Refining a nanobody against a helix-turn-helix transcriptional regulator

The target was a helix-turn-helix transcriptional regulator from Hyphobacterium, or possibly one domain of it. Proteins of this family typically use the helix-turn-helix motif to bind DNA. The binder was a nanobody of 124 residues, a single antibody domain that meets its target mainly through three loops, CDR1, CDR2 and CDR3. The structures and the binding outcomes described here were all computed; none was measured.

Target sequence: MTPDFLLTPKQAARYLNLAEISLAKWRVDGTGPEYFKLGRAVRYRVDSLDAWLEERLQRSTSETRPANR

Starting nanobody sequence: QVQLQESGGGLVQAGGSLRLSCAASGRTSSIRAMGWFRQAPGKEREFVAAVLLIVGLTYYADSVKGRFTISRDNAKNTVFLQMNSLKPEDTAVYYCAGQGYGRRYFSVESINYWGKGTQVTVSS

Predicted starting complex, target first:
Amino acid sequence: MTPDFLLTPKQAARYLNLAEISLAKWRVDGTGPEYFKLGRAVRYRVDSLDAWLEERLQRSTSETRPANR
Amino acid sequence: QVQLQESGGGLVQAGGSLRLSCAASGRTSSIRAMGWFRQAPGKEREFVAAVLLIVGLTYYADSVKGRFTISRDNAKNTVFLQMNSLKPEDTAVYYCAGQGYGRRYFSVESINYWGKGTQVTVSS
């Protein structure tokens, strides 16, 4: 009963406010968000996109303290 | 910090239609997805429909597919549930739900914000 948001590359690009070609390049380079291949179809989970964005949001110049959780 | 306000519930005859609205206010930028759950007396709260706000991707429970349509007006931080071909088994309190980032599923356990609910009663 719990839906899983799976996005096409076009939808993922819109979600990230980025060009679709950037995602395609990063899939080749191995530097973008995690993705699935379902046959020839590429899909992104929304939580993978959120995690990728959060990594970029953590680029504070003063963020050096350890997290003990 | 986010408030959700439902409207549009009421009494309708079977086969009829209703349109629910949910307006979000407060820190609405923290909400990634919005949707609807419903709860009939004596039953667990169940998923009805959801929309991923930025891209408009929608999901529906099997029991409402083809009859209900979720839509959004991002300029007004509002989602709508158009309910057509209503049946008596659709009778329930309908709750607006808002979900923040980092969650995988749109489930009761992952909802950050709930509305107070609006009653929908479908008579035969």

Residues are numbered sequentially along each chain, so the nanobody numbers do not follow an antibody scheme. The site on the target had two parts. One was the loop at the start of the chain, Met1 to Leu7, which offered greasy side chains such as Phe5 and Leu7 along with the acidic Asp4. The other was a helical surface with Gln11, Arg14, Tyr15, Val46, Asp47 and Asp50, bordered by Arg45 in a loop. The site therefore mixed nonpolar patches with charges of both signs.

In the starting model, the nanobody's Arg32 in CDR1 formed a salt bridge with target Asp50, and Arg104 in CDR3 formed one with target Asp4. Leu52 in CDR2 lay against Phe5, Leu7, Tyr15 and Val46. Each trial below changed the running best, meaning the strongest predicted design up to that point, and an edit was carried forward only if the prediction improved.

The first trial combined two edits to the starting design, Tyr59Gln in CDR2 and Tyr101Phe in CDR3. Here is the call for the pair: predicted binding was up. Tyr59 had rested on target Pro3 and Phe5, and its side chain had hydrogen-bonded to the backbone of Asp4 and Leu6. Gln59 kept all of this except the bond to Leu6. Phe101 stayed against Asp50, as Tyr101 had. Elsewhere, the binder's Leu57 came into contact with Phe5, while Phe106 lost its packing on Pro3 and Ser107 its contact with Thr2. The new nonpolar contact at Leu57 may have helped, but the trial could not say which edit mattered. Both were carried forward.

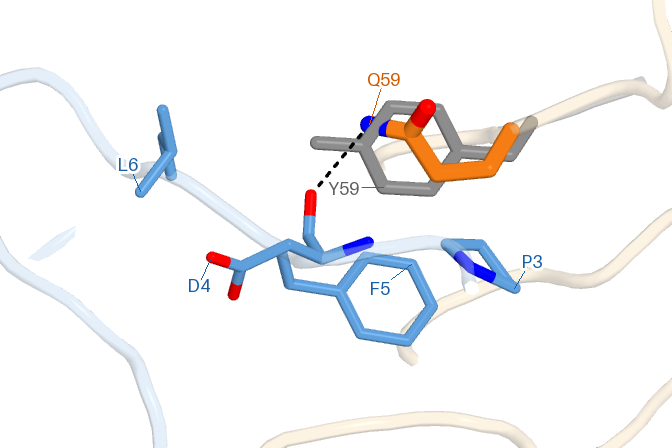
Close-up of Tyr59Gln near target residues Pro3, Asp4, Phe5 and Leu6, with the old side chain in gray, the new one in orange and the target in blue. In every panel, a dashed line is a polar contact in that particular model; the text counts only contacts that most of the models share.

The next trial tested Arg32Leu in CDR1. Grafting this edit onto the running best greatly loosened its predicted grip on the target. Arg32 had packed against Tyr15 and Val46 and paired its positive charge with the negative charge of Asp50. The model gave no trustworthy placement for the leucine variant, so its new contacts cannot be described. A likely reason for the drop is that leucine carries no charge to answer Asp50. The running best kept Arg32.

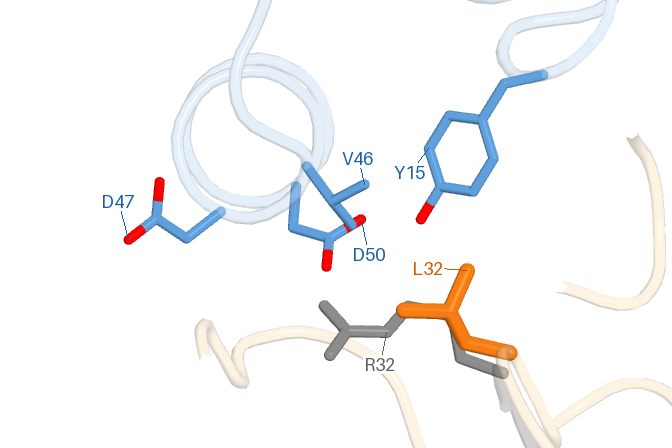
Close-up of Arg32Leu, with target residues Tyr15, Val46, Asp47 and Asp50.

Leu57Glu, in CDR2, came next. In this variant, the predicted interaction with the target was severely weakened. Leu57 had sat against Phe5 and Leu7, two nonpolar side chains of the target's first loop. With glutamate there, the modelled complex was too uncertain to read contacts from. The probable problem is that a negatively charged side chain is a poor partner for a greasy patch. Leu57 stayed.

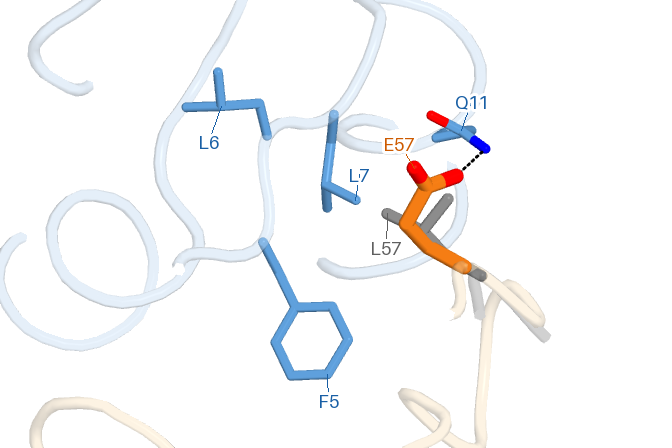
Close-up of Leu57Glu, with target residues Phe5, Leu6, Leu7 and Gln11.

The following trial made the edit Val55Lys, also in CDR2. When the binder underwent this change, its complex with the target was predicted to form far less readily. Val55 had lain against the target's Arg14 and Tyr15. No dependable arrangement emerged for Lys55, but the chemistry suggests a cause: lysine would bring a positive charge towards the positive charge of Arg14. The running best was unchanged.

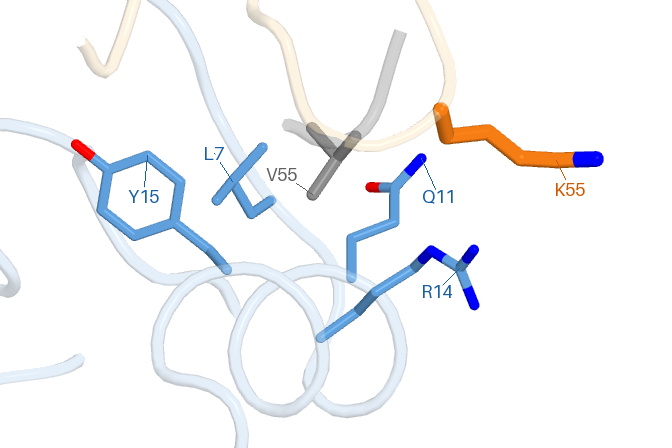
Close-up of Val55Lys, with target residues Leu7, Gln11, Arg14 and Tyr15.

Two edits were then tried together, Leu52Pro in CDR2 and Gly102Arg in CDR3. The pair yielded a binder that, compared to the running best, was predicted to grip the target far less firmly. Leu52 had been a broad nonpolar contact, touching Phe5, Leu7, Tyr15 and Val46, while Gly102 had used its backbone to hydrogen-bond to Asp50. The model could not place the double variant reliably. Proline is rigid and arginine is far bulkier than glycine, so either might have disrupted its loop, but the trial did not separate them. Neither edit was kept.

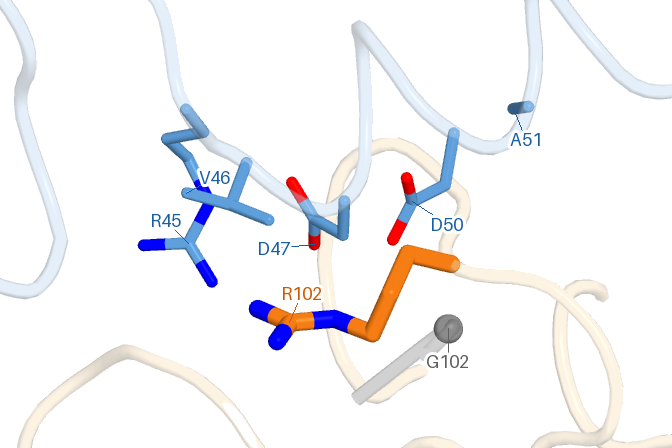
Close-up of Gly102Arg, with target residues Arg45, Val46, Asp47, Asp50 and Ala51.

Tyr105Leu, in CDR3, was the next edit. Entry for this variant of the binder. Verdict: a predicted binder impaired by a large margin. Tyr105 had packed on target Thr2 and Asp4. Leucine's position at the interface could not be modelled with confidence. Leucine lacks both the aromatic ring and the hydroxyl of tyrosine, and the loss of one or both may account for the result. Tyr105 was retained.

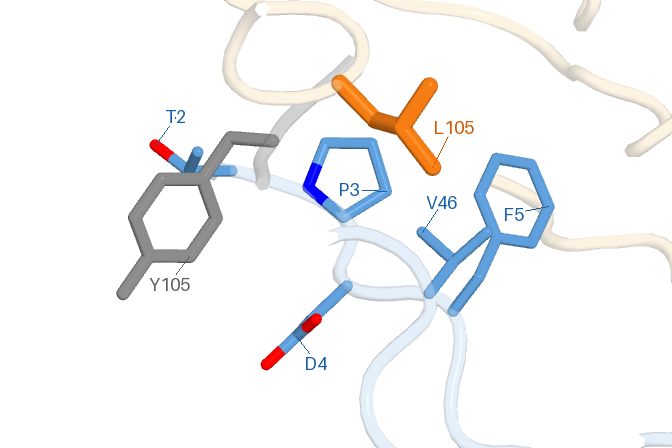
Close-up of Tyr105Leu, laid onto the earlier design's pose, with target residues Thr2, Pro3, Asp4, Phe5 and Val46.

The next trial returned to CDR1 with Arg32Gln. Here is the call: predicted binding was down, plainly though not drastically. This time the contacts could be followed. Gln32 hydrogen-bonded to Tyr15, but the salt bridge to Asp50 and the packing on Tyr15 and Val46 were gone. Val55 gained a contact with Gln11 and Phe101 one with Tyr15, while Phe106 came away from Phe5. Glutamine is polar but neutral, so it probably could not make up for the lost charge pairing. Arg32 remained in the running best.

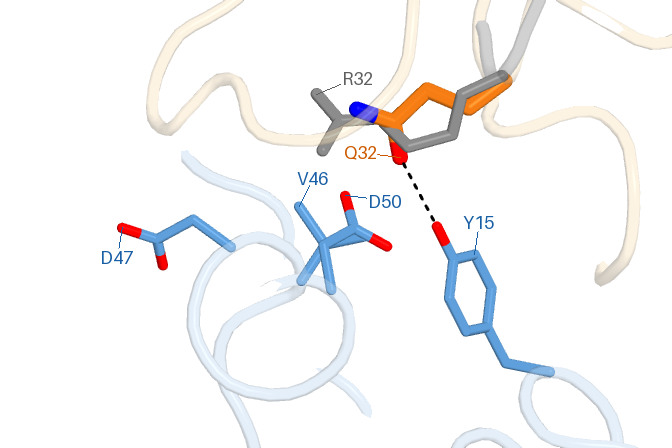
Close-up of Arg32Gln, with target residues Tyr15, Val46, Asp47 and Asp50.

Ala33Gln, at the neighboring CDR1 position, followed. Grafting it onto the running best loosened the predicted grip on the target by a wide margin. Ala33 had been a small nonpolar contact against Phe5. The glutamine variant had no settled modelled position. Glutamine is both larger and more polar than alanine, and either property could make it a poor fit beside Phe5. Ala33 was kept.

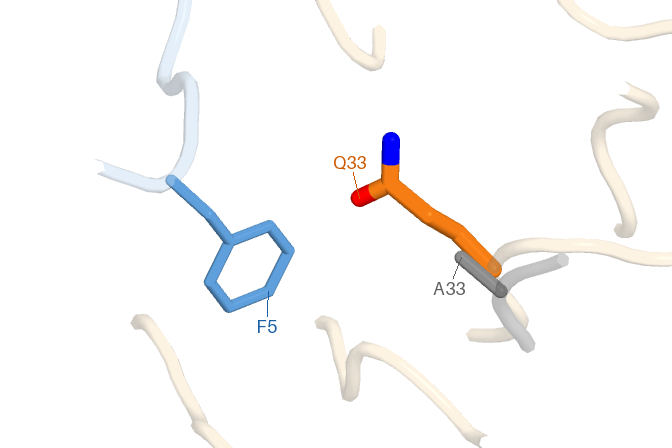
Close-up of Ala33Gln, with target residue Phe5.

Two CDR2 edits were next made together, Val51Tyr and Ile54Leu. In this double variant, the predicted interaction with the target was weakened. Residue 51 had only the slightest contact with Phe5, both as valine and as tyrosine. Ile54 had rested on Tyr15; Leu54 did the same and added a backbone hydrogen bond to Arg14. Ala50 also gained a contact with Phe5. These contacts do not explain the decline, and the trial could not assign it to either edit. Neither was carried forward.

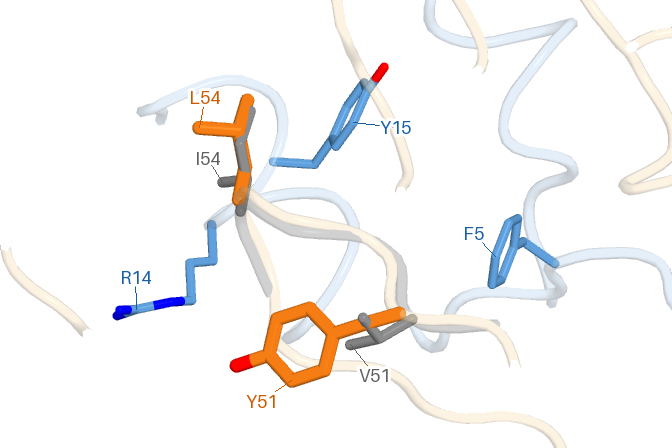
Close-up of Ile54Leu and Val51Tyr, with target residues Phe5, Arg14 and Tyr15.

Tyr105Phe was then tried in CDR3. When the binder underwent this edit, its complex with the target was predicted to form far less readily. As before, Tyr105 had packed on Thr2 and Asp4, and the position of its replacement was too uncertain to interpret. Phenylalanine keeps the aromatic ring and lacks only the hydroxyl, which suggests that the hydroxyl mattered, although no hydrogen bond from it had been seen in the model. Tyr105 stayed.

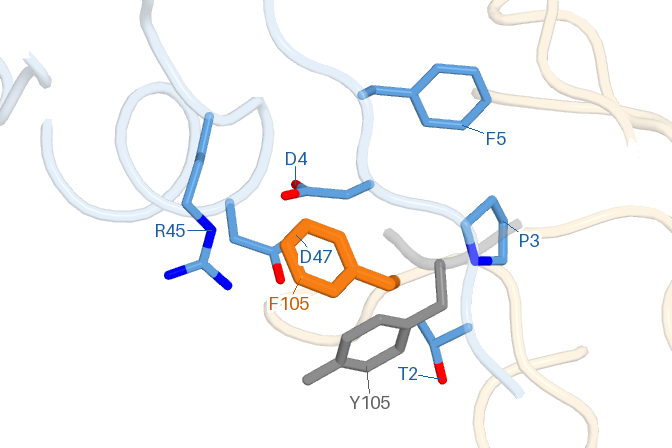
Close-up of Tyr105Phe, with target residues Thr2, Pro3, Asp4, Phe5, Arg45 and Asp47.

The next trial tested Arg103His, also in CDR3. The edit yielded a binder that, compared to the running best, was predicted to grip the target more firmly. Arg103 had made only marginal contact with Val46 and Asp47, and His103 did no more. The one recorded change lay elsewhere, where Phe106 lost its packing on Phe5. The contacts therefore leave the gain unexplained. His103 joined Gln59 and Phe101 in the running best.

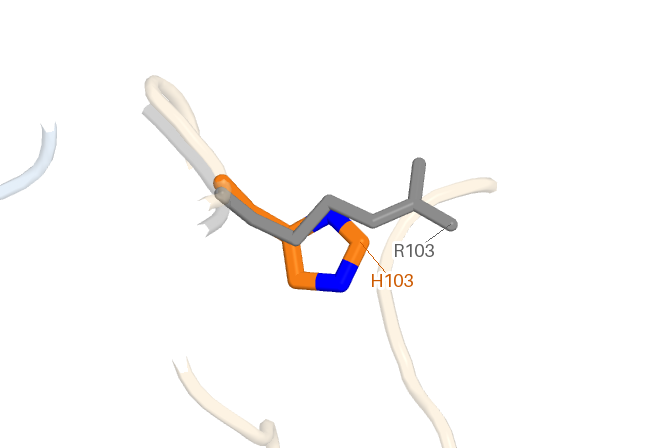
Close-up of Arg103His, where no target residue is close enough to be drawn.

Arg32His in CDR1 and Gly102Met in CDR3 were combined next. Entry for this double variant of the binder. Verdict: a predicted binder impaired by a large margin. The edits put at risk the salt bridge from Arg32 to Asp50 and the backbone hydrogen bond from Gly102 to the same residue. No reliable interface was available for the new side chains. Histidine is mostly uncharged at neutral pH, so it may have paired weakly with Asp50, but the share owed to methionine is unknown. Both edits were dropped.

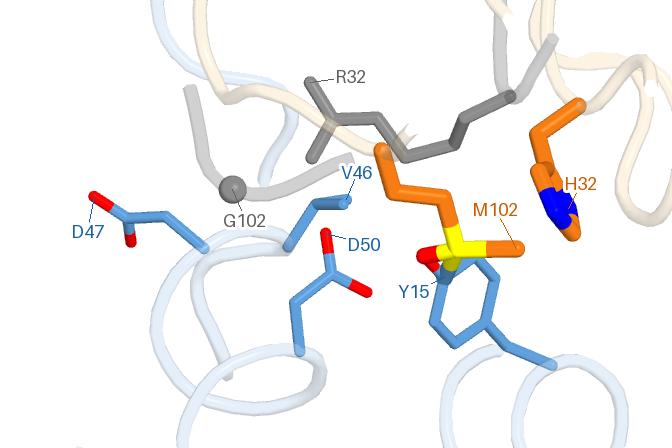
Close-up of Arg32His and Gly102Met, with target residues Tyr15, Val46, Asp47 and Asp50.

Another pair followed in CDR3, Tyr105Asp with Phe106Tyr. Here is the call: predicted binding was sharply down. Tyr105 had packed on Thr2 and Asp4, whereas Asp105 placed its negative charge close to that of Asp4. Phe106 had shared a backbone-to-backbone hydrogen bond with Pro3; Tyr106 instead packed on Phe5. Repulsion between the two aspartates probably contributed, though the effect of Phe106Tyr alone was not isolated. The running best kept both original residues.

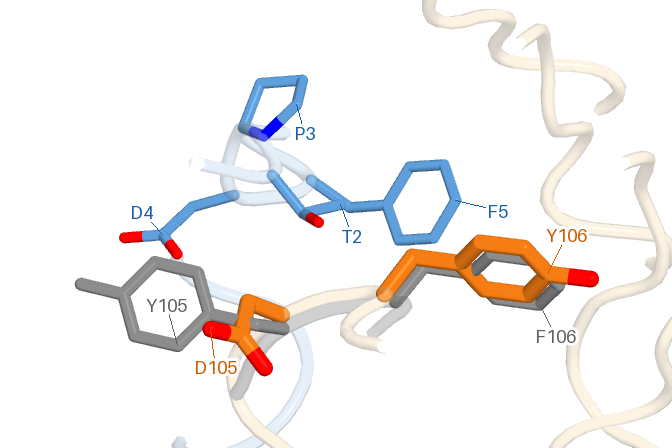
Close-up of Tyr105Asp and Phe106Tyr, with target residues Thr2, Pro3, Asp4 and Phe5.

Gly102Pro then tested the CDR3 glycine by itself. Grafting it onto the running best greatly loosened the predicted grip on the target. Gly102 had hydrogen-bonded to Asp50 through its backbone, and the proline variant could not be placed with confidence. Glycine is the most flexible residue and proline the most rigid, so the loop may no longer have been able to take the shape this contact needed. Gly102 remained.

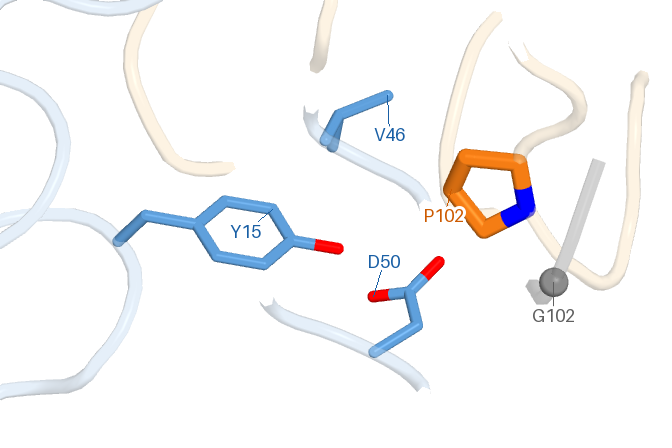
Close-up of Gly102Pro, laid onto the earlier design's pose, with target residues Tyr15, Val46 and Asp50.

Leu52Ile, in CDR2, was the next edit. In this variant, the predicted interaction with the target was preserved, at about the same strength. Ile52 still packed on Phe5, Tyr15 and Val46 but no longer on Leu7. Around it, Phe47 moved from Pro3 to Thr2, Tyr105 gained Pro3, and Phe106 gained Phe5 but lost its backbone bond to Pro3. Ala33 also lost Phe5. Leucine and isoleucine are similar in size and equally nonpolar, which probably explains the even result. With no gain predicted, Leu52 was kept.

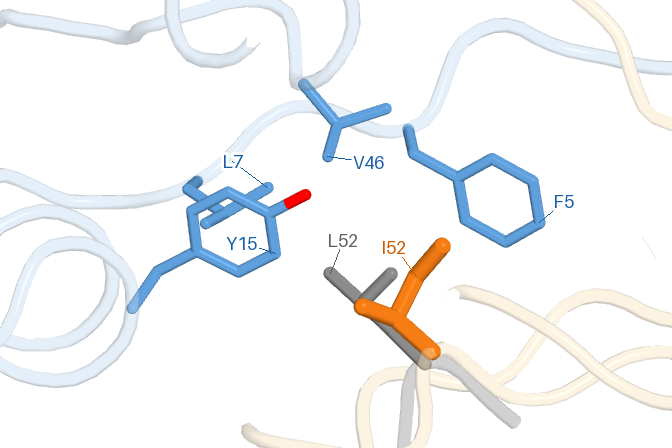
Close-up of Leu52Ile, with target residues Phe5, Leu7, Tyr15 and Val46.

Position 59 in CDR2 was revisited with Gln59Ile. When the binder underwent this edit, its complex with the target was predicted to form more readily. Gln59 had packed on Pro3 and Phe5 and hydrogen-bonded to the backbone of Asp4. Ile59 kept the packing and gave up the bond. Phe47 gained Thr2, while Tyr105 lost Thr2 and Asp4 and Phe106 lost its backbone bond to Pro3. A nonpolar side chain plausibly suits Pro3 and Phe5 better than a polar one. Ile59 replaced Gln59 in the running best.

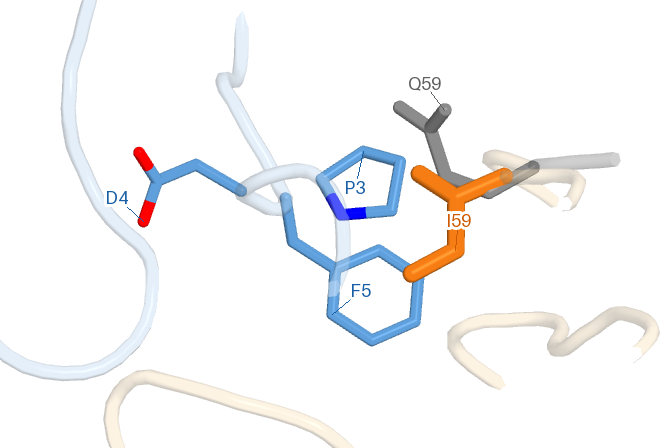
Close-up of Gln59Ile, with target residues Pro3, Asp4 and Phe5.

Arg32Lys brought the trials back to CDR1. The edit yielded a binder that, compared to the running best, was predicted to grip the target about as firmly. Lys32 kept the salt bridge with Asp50 and the packing on Val46 but lost the contact with Tyr15, which Phe101 now touched instead. Lysine shares arginine's positive charge, the likeliest reason that binding was predicted to hold. Arg32 stayed, since the swap offered no gain.

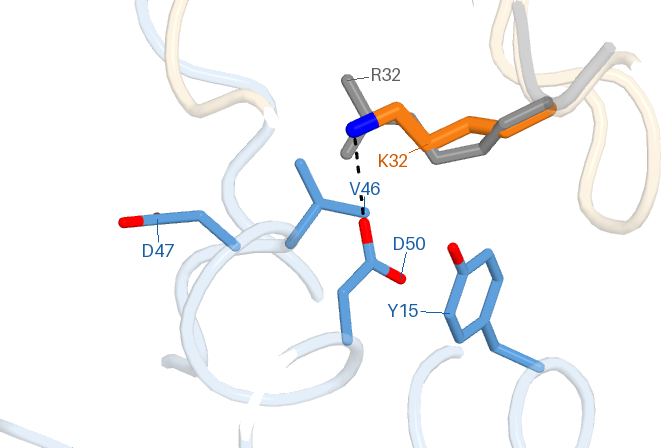
Close-up of Arg32Lys, with target residues Tyr15, Val46, Asp47 and Asp50.

Arg104Asn, in CDR3, was tried next. Entry for this variant of the binder. Verdict: a predicted binder impaired by a large margin. Arg104 had formed a salt bridge with Asp4 and packed on Arg45 and Asp47, despite the like charge of Arg45 nearby. Asn104 kept only a trace of contact with Asp47, while Tyr105 gained contacts with Asp4 and Arg45. Asparagine has no charge, so losing the pairing with Asp4 probably outweighed any relief from Arg45. Arg104 was retained.

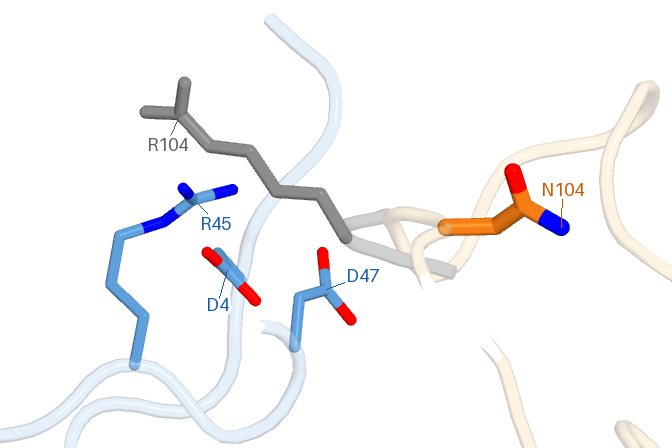
Close-up of Arg104Asn, with target residues Asp4, Arg45 and Asp47.

The overall best was therefore the design with Ile59, Phe101 and His103, and it was predicted to bind far better than the starting nanobody.

Final nanobody sequence: QVQLQESGGGLVQAGGSLRLSCAASGRTSSIRAMGWFRQAPGKEREFVAAVLLIVGLTIYADSVKGRFTISRDNAKNTVFLQMNSLKPEDTAVYYCAGQGFGHRYFSVESINYWGKGTQVTVSS

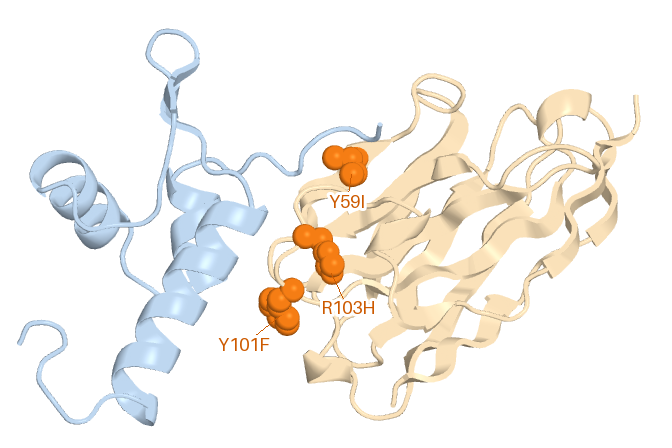
The whole final complex, with the target in pale blue, the binder in pale orange and the side chains that differ from the start shown as orange spheres.

Taken together, the predictions favor a binder that answers the target's acidic residues with positive charge and its greasy patches with nonpolar side chains. At position 32, facing Asp50, arginine and lysine were predicted to serve about equally well, while neutral glutamine and leucine lost ground; histidine was tried only alongside another edit. At position 104, arginine was favored over asparagine, in keeping with its salt bridge to Asp4.

In CDR2, the predictions favor nonpolar side chains against the first loop and Tyr15. Leucine and isoleucine were nearly interchangeable at position 52, and isoleucine was preferred to glutamine at 59. Acidic glutamate at 57 and basic lysine at 55, close to Arg14, are best avoided. In CDR1, position 33 favored small alanine over the larger, polar glutamine.

In CDR3, position 102 favored glycine: proline alone was predicted to be very harmful, while arginine and methionine were tested only in pairs. Position 105 favored tyrosine, and even the loss of its hydroxyl was costly, although the modelled contacts do not show why. Histidine at 103 was favored over arginine, also without a visible cause. Some questions remain open, because Tyr101Phe, Phe106Tyr, Val51Tyr and Ile54Leu were never tried alone.